Researcher: The target is a DUF5405 domain-containing protein.

Target sequence: MKIDIGNYRIISDERQFIIQSIGYVTESKVTKKENIGKEKTKNLAYYTSFKNALKYLANKIVLDNDDIKIIMDKLNELERKIDNMEGKHYGRK

Starting antibody Fv, numbered sequentially along each chain: VH: QITLKESGPTLVKPTQTLTLTCTVSGFSLTKNNVHWIRQPPGKALEWLGVILYLGHAQYNAAFMSRLTITKDNSKNQVVLTMNNMDPVDTATYYCARMDGDETAFFYWGQGTLVTVSS VL: DIQMTQSPSSLSASVGDRVTITCKASQDIQESVAWYQQKPGKAPKLLIYDAYKRNTGVPDRFSGSGYGTDFTFTISSLQPEDIATYFCQQSHQMPLTFGQGTKLEIK

Here is the predicted structure of the unmutated complex.
Amino acid sequence: MKIDIGNYRIISDERQFIIQSIGYVTESKVTKKENIGKEKTKNLAYYTSFKNALKYLANKIVLDNDDIKIIMDKLNELERKIDNMEGKHYGRK
Amino acid sequence: QITLKESGPTLVKPTQTLTLTCTVSGFSLTKNNVHWIRQPPGKALEWLGVILYLGHAQYNAAFMSRLTITKDNSKNQVVLTMNNMDPVDTATYYCARMDGDETAFFYWGQGTLVTVSS
Amino acid sequence: DIQMTQSPSSLSASVGDRVTITCKASQDIQESVAWYQQKPGKAPKLLIYDAYKRNTGVPDRFSGSGYGTDFTFTISSLQPEDIATYFCQQSHQMPLTFGQGTKLEIK
């Protein structure tokens, strides 16, 4: 499972949901050109509950943005993606 | 100015429970995660765990059976509790905070040496 | 868990020398490495994050590079005040892990 909202992602494995921040390698004087544009990720938090993972991400969106319109747009996008997932099975026990 | 400061006992007997308090200033615990890290004398740093800003803790599996991290947002305090202390747990204990993108530890407490001995 | 294997474990060099320390990650961590300086009895001090970015106030003689599994930390011209232990740390995934350190001494 993979949900992208702005610069954030929720991924899952058999055991947990991982909230990531997503960035891209940019040009620097020490960056190999073959690496420019490659995706880079950092794991921000780990949850066994999808609900708690969503809560963490929703709050992160609020904390990282000063503009209420941007916050609401991102939260509405997240809600739409969750709604689209309702008919799908997730491989968890 | 962002600061973290560890406080608690400096000597603990084997089998006893260690309780350390990290008092923070210059930032809110409702907006920032706080980590615990220890360093045995002459050895590498070991990450113990983190208390997330929503109040959930996450632990290094090596310690999770005897480690609890809690916080009180209004008191600006993060509390580490480690049960069943052993002489191998002798270390300097640090609380530390990363930047907002969880990139690296920009802010460290001064550390407190805890000796576990009879 | 991701191991960070640091080399060398100790190093002796003269003022003005170029010093190089390496870390190897046991799996791909992209650019998610930091380098710290630690003097005896003191907390670690962040020098480099995201493999190559210097923290505020860190002199430009300190630099880092790497991507994937192989990372390098360099002091371009060693100064007397650079006597310390240096170590790397990965922040790609939990548990966060540290290199064992390189003790740097001046001849």

Modeller: Every structure and binding effect here is computed, not measured.

Researcher: VH E102 in CDR-H3 rests against target L44. VL Q30 in CDR-L1 touches target K40 and hydrogen-bonds to the T41 backbone. Does VH E102V + VL Q30D leave affinity intact?

Modeller: No, predicted affinity drops sharply. No reliable pose emerges, so contacts cannot explain the loss, and neither swap can be blamed alone.

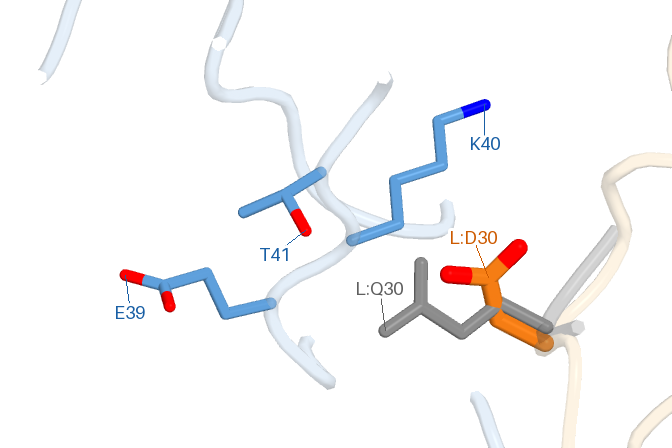
VL Q30D near target E39, K40 and T41, with the old side chain gray, the new one orange and target residues blue. The close-ups each come from a single predicted structure, whose polar contacts are dashed; only those that persist from model to model count as bonds in the text.

Researcher: VH L54 in CDR-H2 lies against the target's helical K55 and Y56. Would VH L54F be preferred over the incumbent, our best design so far?

Modeller: No, the incumbent is predicted to bind better. The mutant's placement is uncertain, but the larger, rigid ring may fit poorly beside the helix.

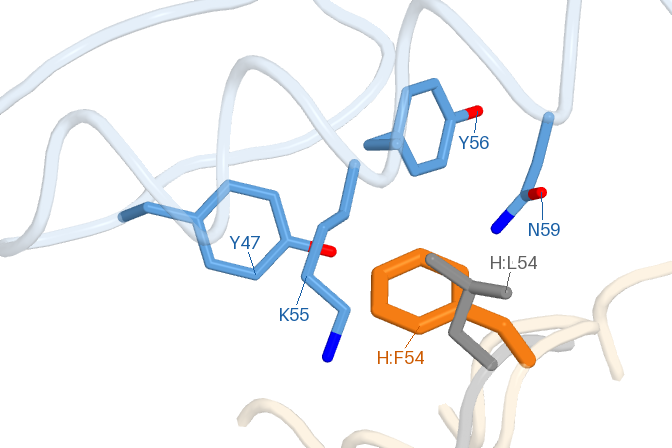
VH L54F with target Y47, K55, Y56 and N59.

Researcher: In CDR-H2, VH Y53 contacts target Y56, N59 and L63 and hydrogen-bonds to the backbone of Y56 and K60. VH Q58 touches target Y46 and bonds to its backbone. How would VH Y53E + VH Q58H change the interaction?

Modeller: It is predicted to weaken it greatly, leaving no dependable pose. Losing tyrosine's broad contact with the helix is a plausible cause, though the swaps are not separated.

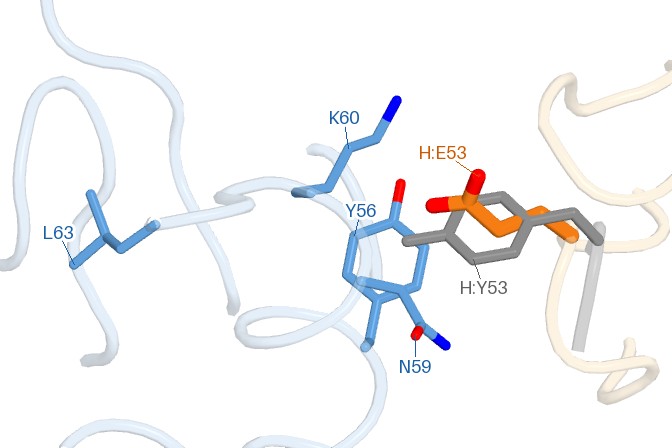
VH Y53E with target Y56, N59, K60 and L63.

Researcher: VH H56, in the same loop, packs against and hydrogen-bonds to target Y47. If it changes along with that helix-facing tyrosine, as VH Y53R + VH H56R, does affinity hold?

Modeller: No, computed affinity falls steeply, again without a trustworthy pose. Flexible, charged arginines may be poor substitutes for rings beside the target's tyrosines, especially with target K60 nearby.

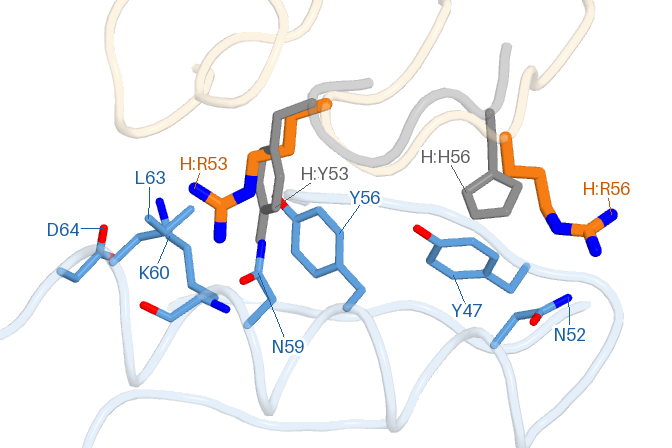
VH Y53R + VH H56R with target Y47, Y56, N59, K60 and L63.

Researcher: VL Q93 in CDR-L3 leans on target N43. Would VL Q93D be preferred over the incumbent?

Modeller: Yes, it is predicted to bind far better and becomes the incumbent. The aspartate hydrogen-bonds to target N43 and Y46, although VL Y67 loses contact with target K38. A short carboxylate seems well placed to accept bonds from both strand residues.

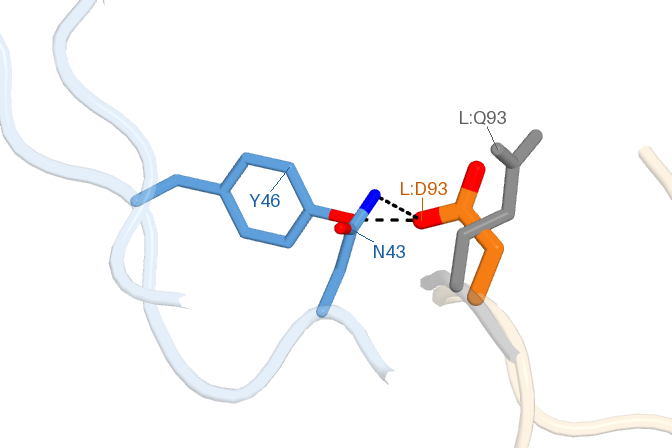
VL Q93D with target N43 and Y46.

Researcher: VH N33 in CDR-H1 hydrogen-bonds to target Y56. What would VH N33Y do to the interaction?

Modeller: It would weaken it severely, by prediction. The complex cannot be placed reliably, but a bulky ring probably cannot reproduce the small amide's bond in that space.

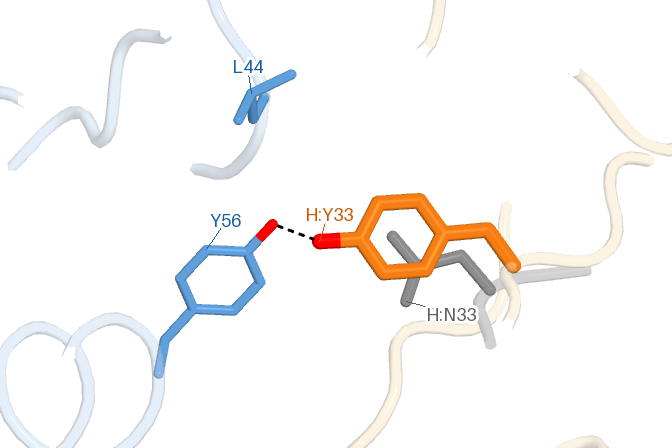
VH N33Y with target L44 and Y56.

Researcher: VL Y52 in CDR-L2 covers S28 and V30 in a target loop. Does VL Y52L preserve affinity?

Modeller: No, predicted affinity drops. Leucine still touches target V30 but no longer S28, suggesting that spanning both takes a broader side chain.

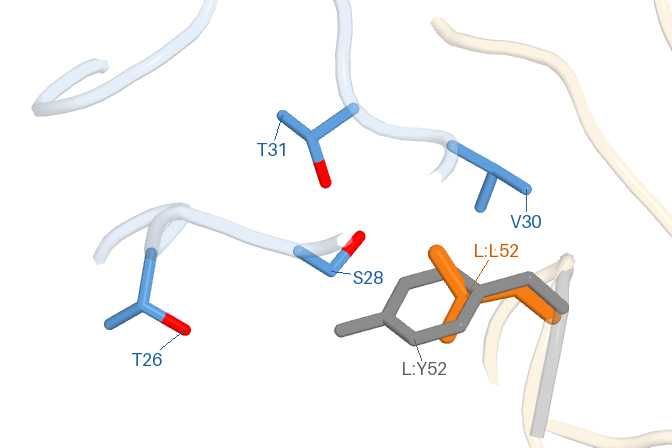
VL Y52L with target T26, S28, V30 and T31.

Researcher: Back at VH L54, against target K55 and Y56, would VH L54D be favored over the incumbent?

Modeller: No, neither is predicted to bind better, so leucine stays. Aspartate trades the helix packing for a hydrogen bond to target Y47, and VH H56 shifts its bond from target Y47 to the Y46 backbone. VH N33 loses its bond to target Y56, and VH L52 its contact with target Y47. The gains and losses may cancel.

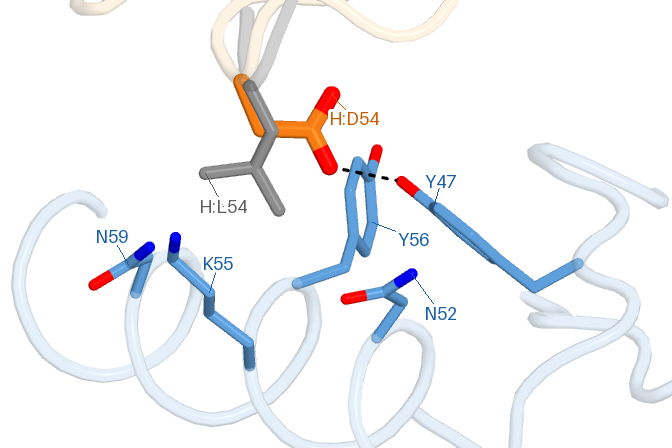
VH L54D with target Y47, K55 and Y56.

Researcher: VH H56 packs and bonds with target Y47. VL H92 in CDR-L3 hydrogen-bonds to the target T41 backbone and pairs backbone to backbone with N43. How would VH H56N + VL H92Y affect binding?

Modeller: It is expected to weaken it. Asparagine keeps both contacts with target Y47, although VH L52 loses touch with that residue. Tyrosine keeps the backbone pairing but only packs against target T41. The missing hydrogen bond may matter, but either swap could be responsible.

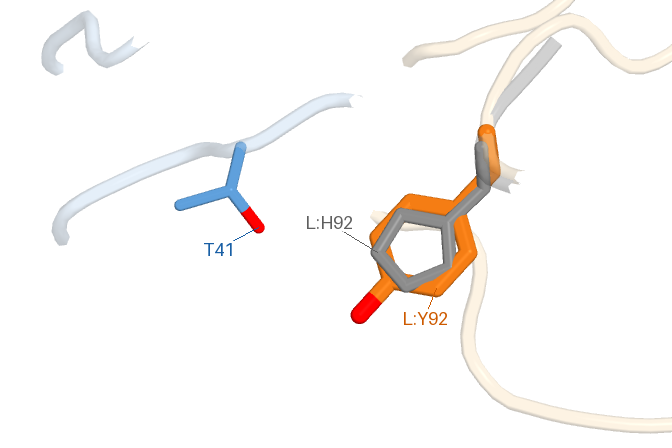
VL H92Y with target T41.

Researcher: Does VL Y52W, replacing the tyrosine over target S28 and V30, leave affinity intact?

Modeller: Yes, predicted affinity is about the same, and the incumbent stays. Tryptophan reaches both residues. Set beside the leucine result, this suggests that the loop suits a broad aromatic face, with no need for tyrosine's hydroxyl.

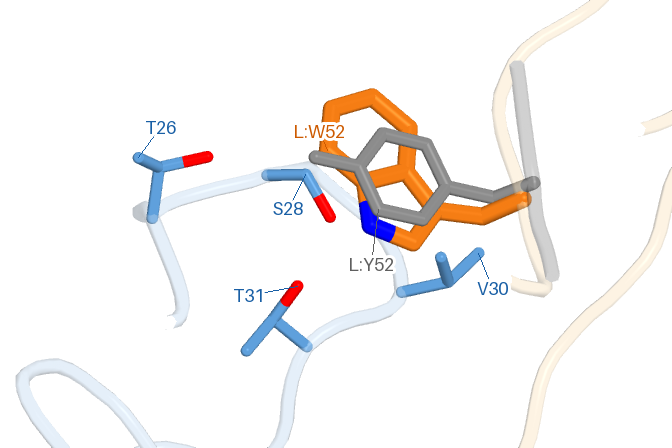
VL Y52W with target T26, S28, V30 and T31.

Researcher: In the incumbent, VH Q58 touches target A45 and Y46 and bonds to the Y46 backbone. VL Q30 touches target K40 and bonds to the T41 backbone. Would VH Q58F + VL Q30H be the preferred binder?

Modeller: No, the incumbent is predicted to bind far better. Histidine keeps the old contacts and adds packing on target T41. VL E31 gains packing on target K40, and VL Y67 gains contact with target K38 and a bond to the E39 backbone. Phenylalanine, however, keeps only the packing on target Y46, and VH H56 loses its bond to target Y47. The VH losses may outweigh the VL gains, though this mutant cannot isolate them.

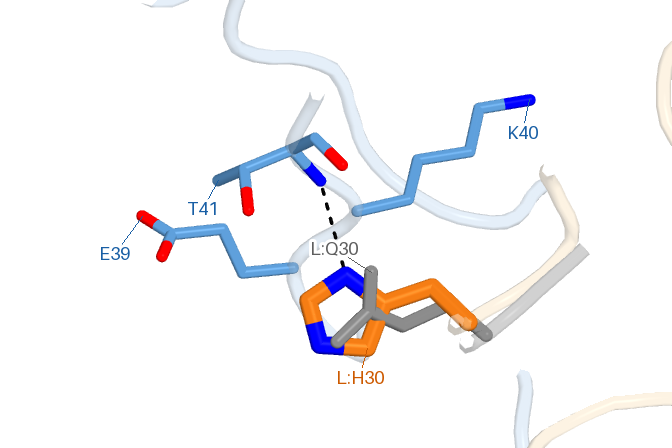
VL Q30H with target E39, K40 and T41.

Researcher: How would VH N33T, replacing the amide that bonds to target Y56, change the interaction?

Modeller: It would greatly weaken predicted binding. Threonine makes no lasting target contact. VH L52 loses its packing and VH H56 its bond with target Y47, and the VH G100 backbone loses its bond to target K60. Since both larger and smaller replacements fare badly, asparagine's particular reach probably helps seat the surrounding loops.

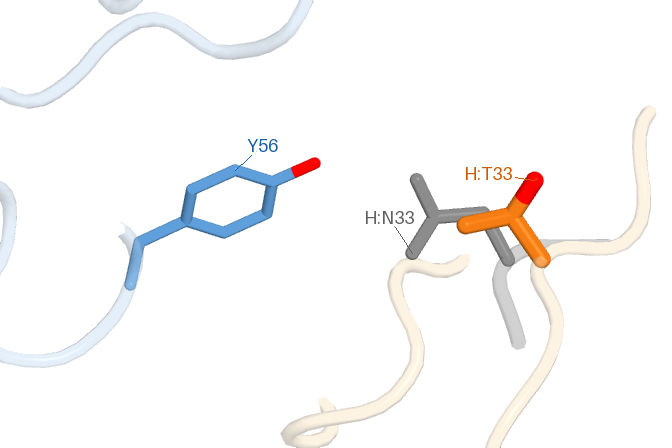
VH N33T with target Y56.

Researcher: VH K31 in CDR-H1 touches target L63, while VL H92 bonds to the target backbone at T41 and N43. Is affinity unchanged by VH K31S + VL H92Q?

Modeller: No, predicted affinity actually increases, and both swaps join VL Q93D in the incumbent. Both new residues keep the old contacts, and VL Y67 regains target K38, so the contacts explain little. Removing a positive charge near a lysine-bearing helix might help, but neither swap can take the credit alone.

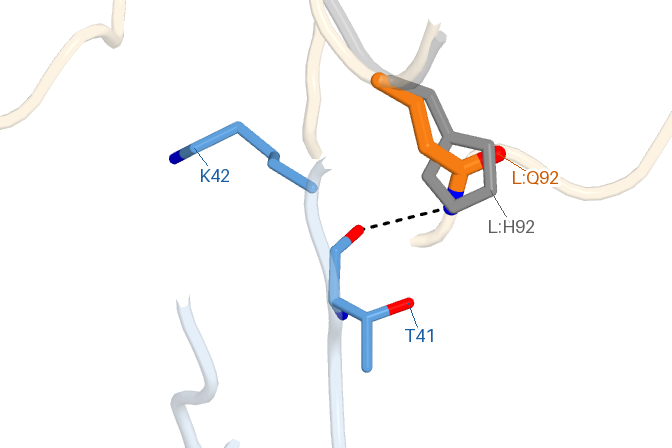
VL H92Q with target T41 and K42.

Researcher: VH T103 in CDR-H3 only grazes target K42. Would VH T103D be preferred over the incumbent?

Modeller: No, modelled binding favors the incumbent. Aspartate packs against target K42 without forming a salt bridge. VH L52 gains contact with target A45, and VH D101 bonds to target Y8 and touches S21. But VH G100 and VL Q92 lose their bonds to target K60 and T41 respectively, and VH E102 leaves target L44. Another acid in an already acidic loop may rearrange it unfavorably.

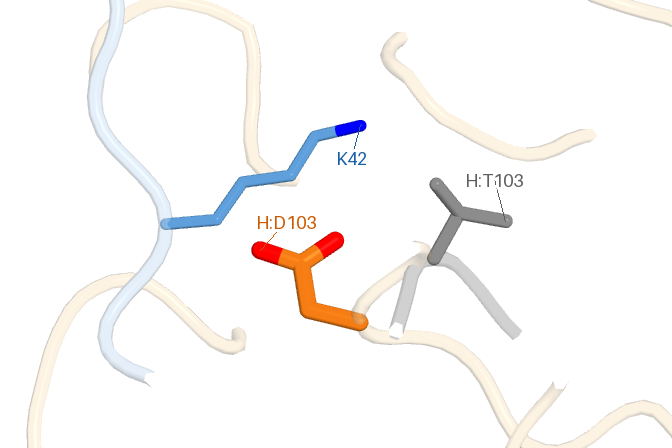
VH T103D with target K42.

Researcher: VH Q58 still touches target A45 and Y46 and bonds to the Y46 backbone. How would VH Q58N alter the interaction?

Modeller: It is predicted to strengthen it, and the swap is kept. Asparagine retains both contacts with target Y46, while VH L52 takes over target A45. VH H56 gains a bond to the target Y46 backbone, though VL Q92 loses its bond to target T41. The shorter amide may let CDR-H2 settle closer to the strand.

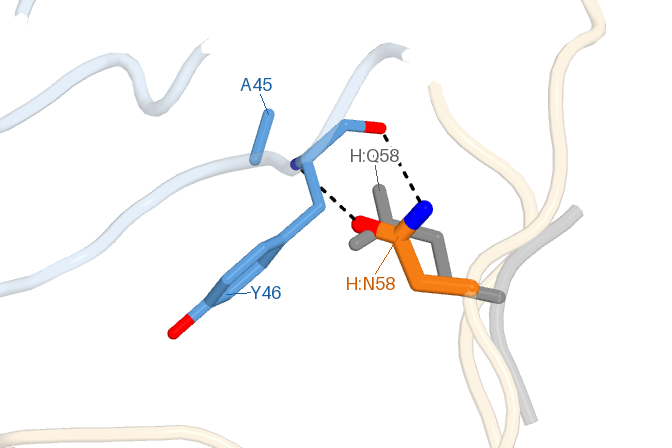
VH Q58N with target A45 and Y46.

Researcher: Which design is best overall?

Modeller: The one carrying VH K31S + VH Q58N + VL H92Q + VL Q93D. It is predicted to bind far better than the start, with a confidently modelled interface.

Its sequence: VH: QITLKESGPTLVKPTQTLTLTCTVSGFSLTSNNVHWIRQPPGKALEWLGVILYLGHANYNAAFMSRLTITKDNSKNQVVLTMNNMDPVDTATYYCARMDGDETAFFYWGQGTLVTVSS VL: DIQMTQSPSSLSASVGDRVTITCKASQDIQESVAWYQQKPGKAPKLLIYDAYKRNTGVPDRFSGSGYGTDFTFTISSLQPEDIATYFCQQSQDMPLTFGQGTKLEIK

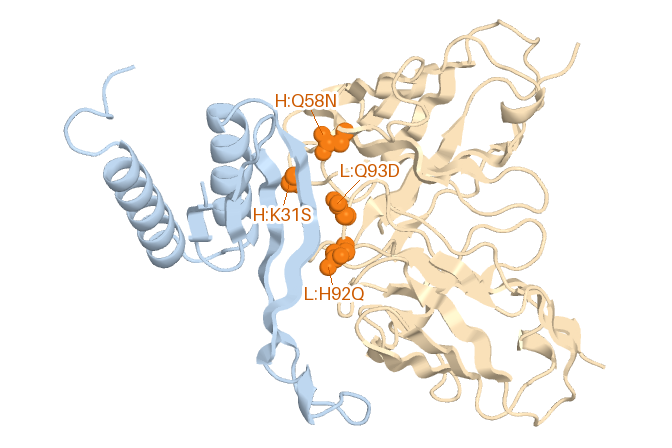
The whole final complex, with the target pale blue, the binder pale orange and side chains that differ from the start as orange spheres.

Researcher: What does this target want from a binder?

Modeller: Along the target strand from N43 to Y46, the predictions favor short hydrogen-bonding side chains: aspartate at VL 93 and asparagine at VH 58. At the target helix, they favor asparagine at VH 33 and probably tyrosine at VH 53, which is only replaced in double mutants. The target loop at S28 and V30 prefers tyrosine or tryptophan at VL 52. VH 54 accepts leucine or aspartate, and serine at VH 31 with glutamine at VL 92 is favored as a pair.

The predictions argue against tyrosine or threonine at VH 33, phenylalanine at VH 54, leucine at VL 52 and aspartate at VH 103. Extra contacts, or an acid beside a target lysine, do not by themselves improve predicted binding, particularly when existing hydrogen bonds are lost in exchange.